User: The target is a Corynebacterium phosphohydrolase: MDQMHLIEQAVTLAREEHESHRDAAGGPLLEHLTRVSGELREQGGTPEAIAVCWLHHILRDTDIESEDLREMGFSDSIIEAVEVLTPQPELSEEEWLQRINAHDLARQVKQADIADHTRPEALDALDSAQRAHAEEFRERAAEMFAR

The starting design is a 79-residue minibinder: MSNLEEKLEEIRKAYAKIDELVSGFIDRVLKAKDKEKRIKSLKKLLNYLYFVAIETGDYELFEESRKEILELIEEEEEK

Predicted complex (target, then binder):
Amino acid sequence: MDQMHLIEQAVTLAREEHESHRDAAGGPLLEHLTRVSGELREQGGTPEAIAVCWLHHILRDTDIESEDLREMGFSDSIIEAVEVLTPQPELSEEEWLQRINAHDLARQVKQADIADHTRPEALDALDSAQRAHAEEFRERAAEMFAR
Amino acid sequence: MSNLEEKLEEIRKAYAKIDELVSGFIDRVLKAKDKEKRIKSLKKLLNYLYFVAIETGDYELFEESRKEILELIEEEEEK
């Protein structure tokens, strides 16, 4: 799959599957994905990173499985990054962040994801407990990713 | 109401004001036609509730729900 077709396919799937989904601040999830992918693109992110960005909540929020992504033609590299980015209850948060840190593509996407969730506008939409939690998670992730 | 339905309805109520997708995951469990699909849907629900715990910091609610869901999975596997 060439680079243009790859990104178009990821965007199409995300728009179909996340149409009614919202982020933690209550805004449309697709707007979150648009902002994160735009930031990655401006920072020189690869087509794979941009595709992963559009897909990184798909296994979490929908019926879609890794095998479905493979049947759609996404590479094992992209699918693995999306899998790493998907939380699993068998892993502690620390173990999950450690796996993300060990995976270059997943780490890039997660850093941009956290930055978007902790923009001033996003934090202002949260109550004080939610805000504190988001800021603390950002700090824990930053510590892990600096290792 | 079956044990499955009763426990899932308790989880639905517990998350009703926290997250809007939990109800949809529960509906998928209830609509599953066979044992394999039901277990898969229960695992998807469990994974999603863990994400909600990460997002909200409410790990106590998650652990209560996890216990119930793992018991439901075990019961399905024993059928």
């Amino acid at each position: 799959m060439d680079q243009m077709h790859l990104i178009e396919q990821a965007v199409t799937l995300a728009r179909e599957e996340h149409e009614s989904h919202r982020d933690a601040a209550g805004g449309p999830l697709l707007e979150h994905l648009t902002r994160v992918s735009g930031e990655l693109r401006e920072q020189g992110g690869t087509p794979e990173a941009i595709a992963v960005c559009w897909l990184h909540h798909i296994l979490r929020d929908t019926d879609i499985e890794s095998e479905d992504l493979r049947e759609m033609g996404f590479s094992d590299s992209i699918i693995e990054a999306v899998e790493v980015l998907t939380p699993q209850p068998e892993l502690s948060e620390e173990e999950w962040l450690q796996r993300i840190n060990a995976h270059d593509l997943a780490r890039q996407v997660k850093q941009a994801d956290i930055a978007d969730h902790t923009r001033p506008e996003a934090l202002d939409a949260l109550d004080s407990a939610q805000r504190a939690h988001a800021e603390e998670f950002r700090e824990r992730a930053a510590e892990m990713f600096a290792r | 109401m079956s044990n499955l339905e009763e426990k899932l309805e308790e989880i639905r109520k517990a998350y009703a004001k926290i997250d809007e997708l939990v109800s949809g995951f529960i509906d998928r469990v209830l609509k599953a036609k066979d044992k394999e699909k039901r277990i898969k849907s229960l695992k998807k629900l469990l994974n999603y509730l863990y994400f909600v715990a990460i997002e909200t910091g409410d790990y106590e609610l998650f652990e209560e729900s996890r216990k119930e869901i793992l018991e439901l999975i075990e019961e399905e596997e024993e059928k």

Where do they meet?

Expert: Binder helix 2 lies against target H21, D61 and D63, while helix 3 spans target L59 to E65, the P87 to L91 loop, W96 and H133. All structures and outcomes here are computed predictions, not measurements. Each candidate is compared with the reference, the best design so far.

User: Binder N47, in helix 3, rests on target P89. How would affinity compare with only N47F?

Expert: Far lower, as predicted, with no reliable complex. A phenyl ring may be too bulky beside that loop.

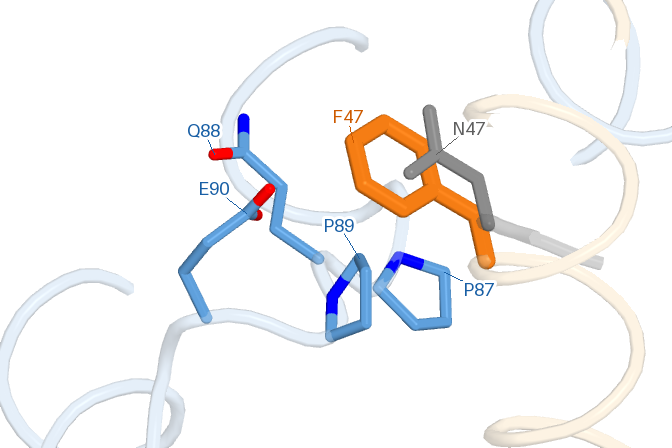
N47F near target P87 to E90, with the old side chain gray, the new one orange and the target blue. Throughout, dashed lines are the polar contacts of just the one model drawn; the text follows the consensus of the predictions, so the two can differ.

User: Does D19N/E20P/I26V/K40R improve, impair or maintain binding? Binder K40 forms a salt bridge with target E65, E20 grazes target R22, and the others make no lasting contact.

Expert: It is predicted to impair binding. R40 only brushes E65, and binder L21 leaves target H21 and D61. Proline might distort the loop before helix 2, but no change is isolated.

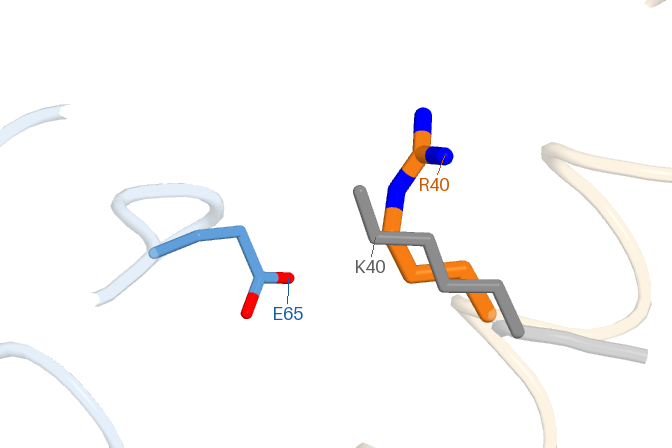
K40R beside target E65.

User: Binder F51, in helix 3, lies against target R60 and P87. Does F51Q gain or lose affinity?

Expert: It loses predicted affinity. Glutamine keeps both neighbors and hydrogen-bonds to R60, but binder L21 and I54 lose packing. The broad ring probably seats the helix better.

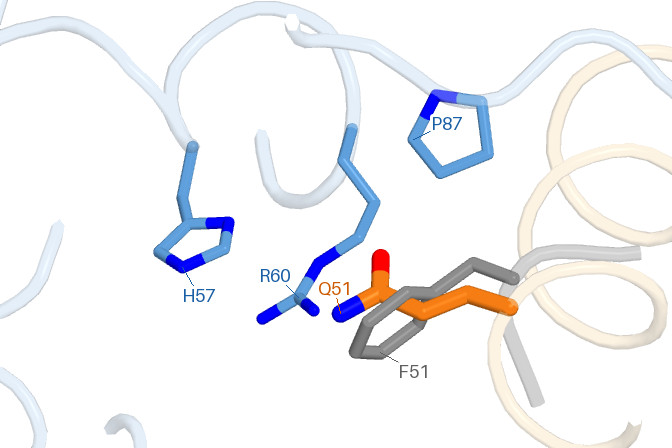
F51Q with target H57, R60 and P87.

User: Binder L21, in helix 2, touches target H21 and D61. Does L21Q push affinity up or down?

Expert: Neither, in the model, so the reference stands. Glutamine keeps only H21, suggesting the D61 contact is dispensable here.

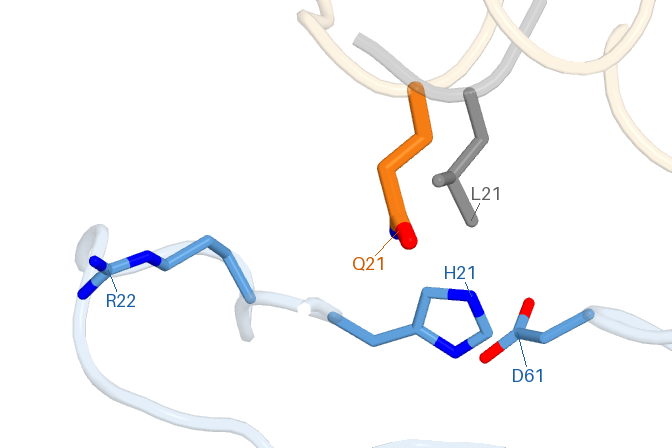
L21Q with target H21, R22 and D61.

User: After L21T at that same spot, does the binder hold more or less avidly?

Expert: Less avidly, the model suggests. Threonine scarcely reaches target H21. Since glutamine is tolerated, length seems to matter more than hydrophobicity.

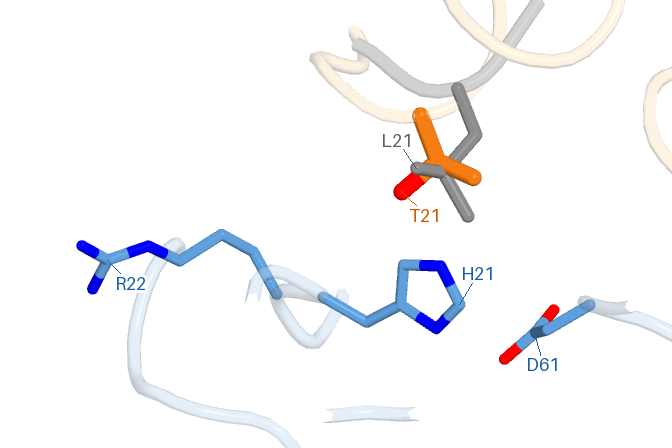
L21T with target H21, R22 and D61.

User: What is the expected affinity change for K40R alone, replacing the helix 3 lysine paired with target E65?

Expert: A predicted increase, making this the reference. Arginine still lies against E65, though without the salt bridge, so the contacts don't explain the gain. The earlier combined loss probably involves its companion changes.

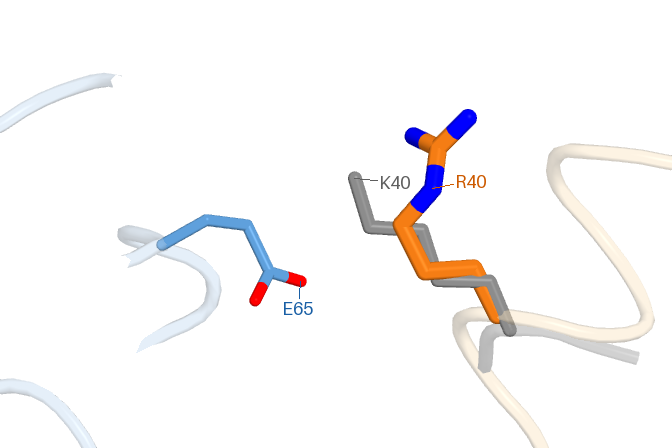
K40R beside target E65.

User: Binder L21 touches target H21 and D61, Y48 and F51 meet R60, F51 also meets P87, and E55's backbone bonds to H133. How would L21E/Y48H/F51W/E55K compare?

Expert: Predicted affinity is far lower, and the binder finds no dependable placement. Glutamate near target D61 or a larger ring near P87 could be responsible, but neither is isolated.

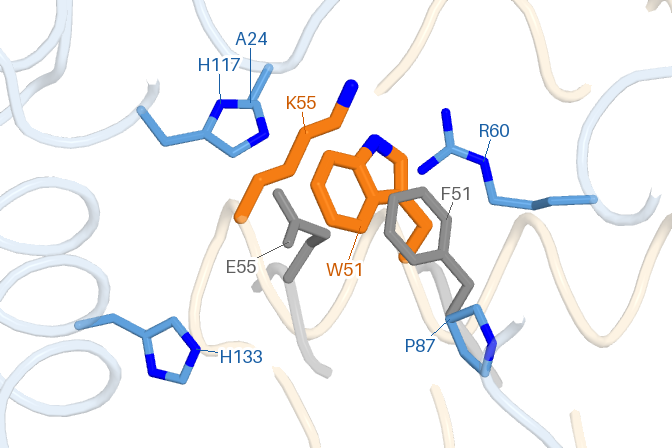
F51W and E55K with target A24, R60, P87, H117 and H133.

User: Does R40K/Y48K/F62Y/E77R help or impair binding? Binder R40 touches target E65 and Y48 touches R60; in helix 4, F62 grazes P89 and E77 is free.

Expert: It likely impairs binding severely, leaving the modelled arrangement uncertain. It undoes K40R and puts a positive charge near target R60, though the blame cannot be apportioned.

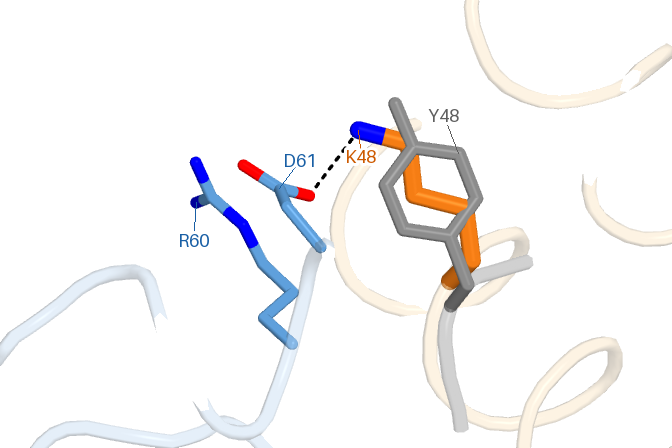
Y48K with target R60 and D61.

User: Binder K44 hydrogen-bonds to the backbone of target L59, T62 and I64. L46 and N47 touch P89, and T56 skims H133. Does K44M/L46W/N47F/T56L gain or lose affinity?

Expert: It loses heavily in the prediction, with no credible complex. Methionine cannot make lysine's hydrogen bonds, but N47F might suffice, given its earlier effect alone.

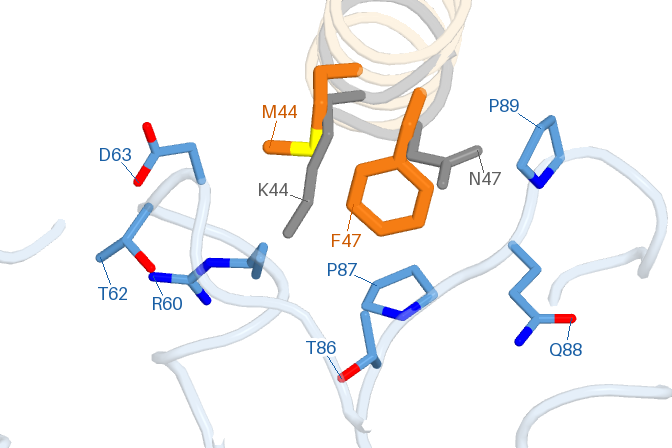
K44M/N47F laid onto the earlier design's pose, near target R60, T62, D63 and T86 to P89.

User: Does N3R/E10K/A14E/F25H push affinity up or down? The first three sit in helix 1, off the interface; binder F25, in helix 2, rests on target D61.

Expert: Sharply down, as computed. H25 bonds to target R60's backbone, while binder L21, R28 and N47 lose contacts with D61, D63 and P89, respectively. The binder may be shifting, through any of these changes.

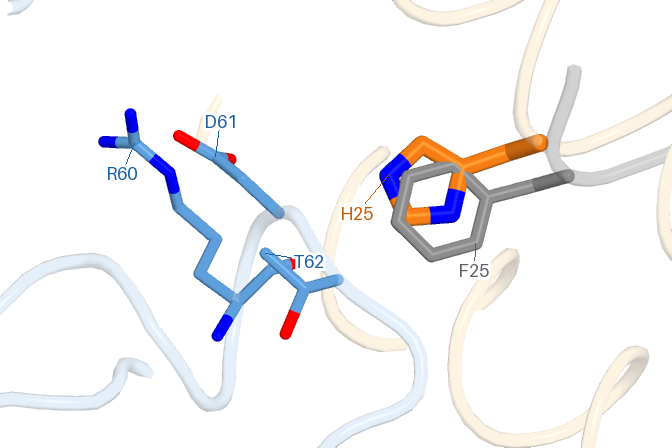
F25H with target R60, D61 and T62.

User: With only F25H replacing that ring on target D61, is binding more or less avid?

Expert: Less avid in the model, though the drop is smaller. Histidine just grazes R60 and D61. Binder K37 and K44 gain salt bridges, but L21, N47 and I54 lose packing, which appears to matter more.

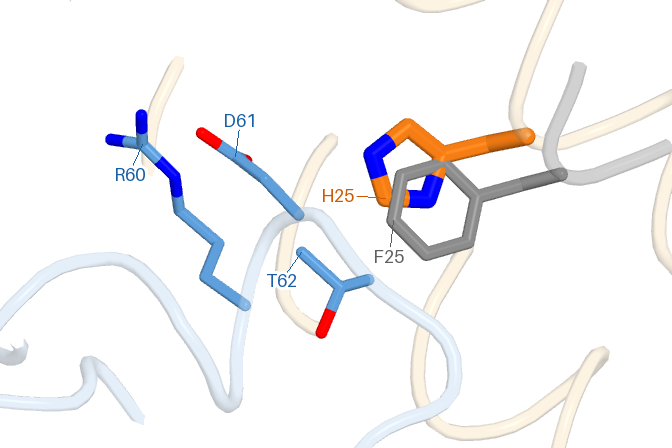
F25H alone, with target R60, D61 and T62.

User: Binder R28, in helix 2, touches target D63; binder E36, R38 and E77 have no stable contact. What is expected for R28L/E36K/R38K/E77K?

Expert: An increase in predicted affinity, so all four join the reference. L28 only brushes D63, but binder F25 adds target T62, and R40 bonds to D63's backbone. Closer seating or greater positive charge facing this acidic patch might help; no single change earns the credit.

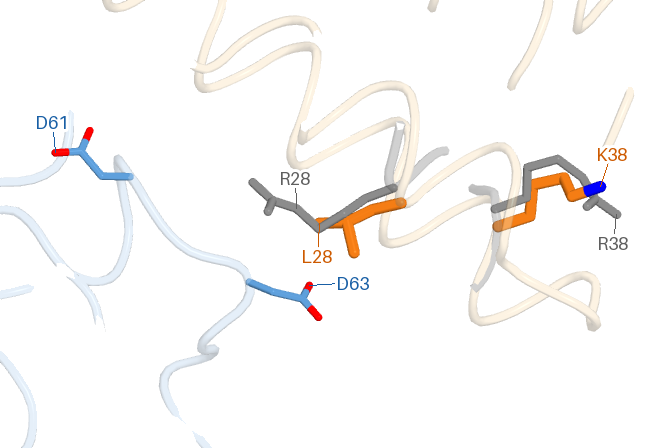
R28L and R38K with target D61 and D63.

User: Binder F25 now touches target D61 and T62. How would F25H compare on this background?

Expert: Predicted affinity is far lower. Histidine keeps D61 and bonds to R60's backbone but gives up T62, and binder R40 loses its bond to D63. The larger, nonpolar ring again seems to fit better.

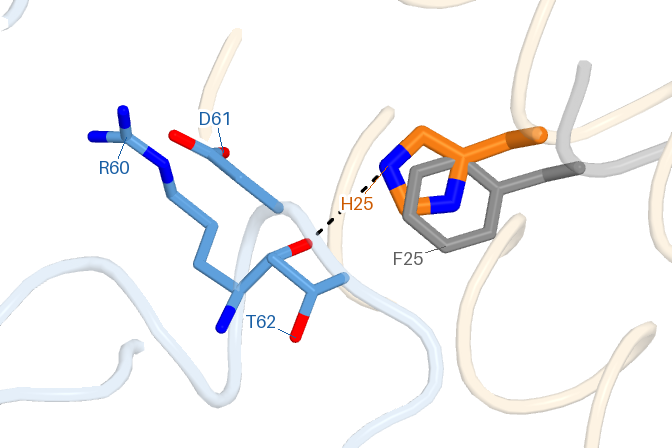
F25H on this background, with target R60, D61 and T62.

User: Binder Y50 lines target P87 to P89 and bonds to L91's backbone. F25 meets D61 and T62, L28 skims D63, and E55 bonds to H133. Does F25Y/L28G/Y50E/E55Q improve or impair binding?

Expert: It likely impairs binding greatly, and no trustworthy pose emerges. Losing the ring against the prolines or weakening helix 2 with glycine are both plausible causes.

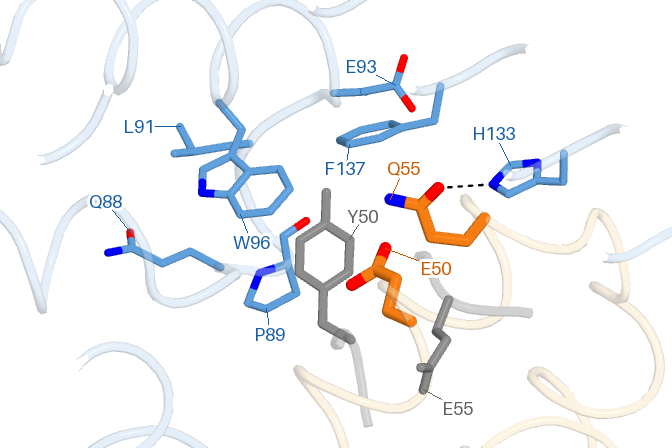
Y50E and E55Q with target Q88, P89, L91, E93, W96, H133 and F137.

User: Binder F62, in helix 4, only grazes target P89. Does F62A gain or lose affinity?

Expert: It loses a great deal of predicted affinity, with no settled complex. So light a contact hardly explains that; the ring may also brace the binder's own helices.

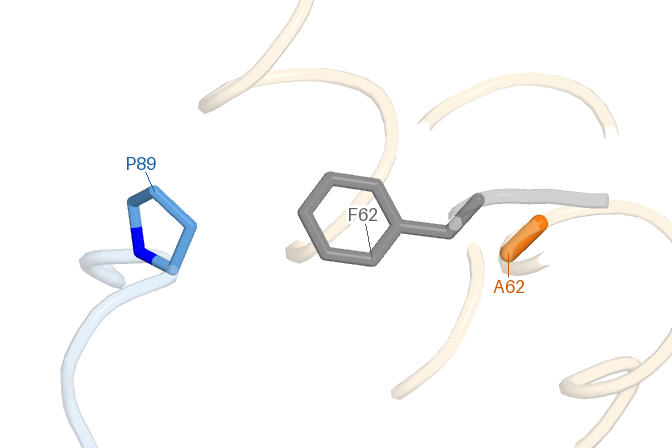
F62A beside target P89.

User: Binder S41, in helix 3, has no lasting target contact. Does S41R push affinity up or down?

Expert: Up, by prediction, and it becomes the reference. Arginine forms a salt bridge with target D63, probably reaching a charge that serine cannot.

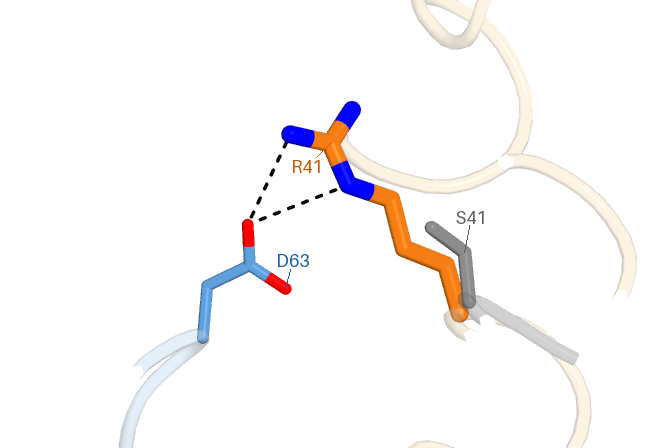
S41R beside target D63.

User: Which design is best overall, and what does this target want?

Expert: The best carries R28L/E36K/R38K/K40R/S41R/E77K: MSNLEEKLEEIRKAYAKIDELVSGFIDLVLKAKDKKKKIRRLKKLLNYLYFVAIETGDYELFEESRKEILELIEEEKEK

Its modelled interface is confident, and its predicted binding is far better than the start's.

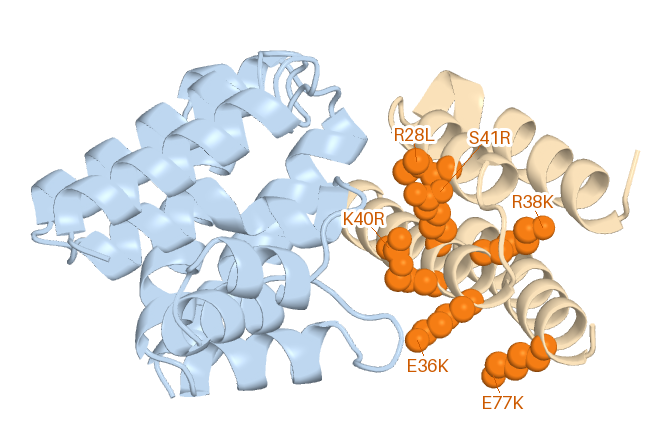
The final complex, target pale blue and binder pale orange, with changed side chains as orange spheres.

The predictions favor arginines at binder 40 and 41, which here form salt bridges with target D63 and, for R40, E65. Binder K44 adds hydrogen bonds to the neighboring backbone. They also favor phenylalanine at binder 25 against target D61 and T62, at 51 against R60 and P87, and at 62 by P89. Binder 21 needs enough length to reach target H21.

Binder L46, Y48, Y50 and I54 complete the packing over target R60, the proline loop and W96, although neither they nor K44 are tested singly. The predictions argue against a bulky ring at binder 47, threonine at 21, alanine at 62, and trading the rings at 25 or 51 for polar side chains, even when a hydrogen bond is gained.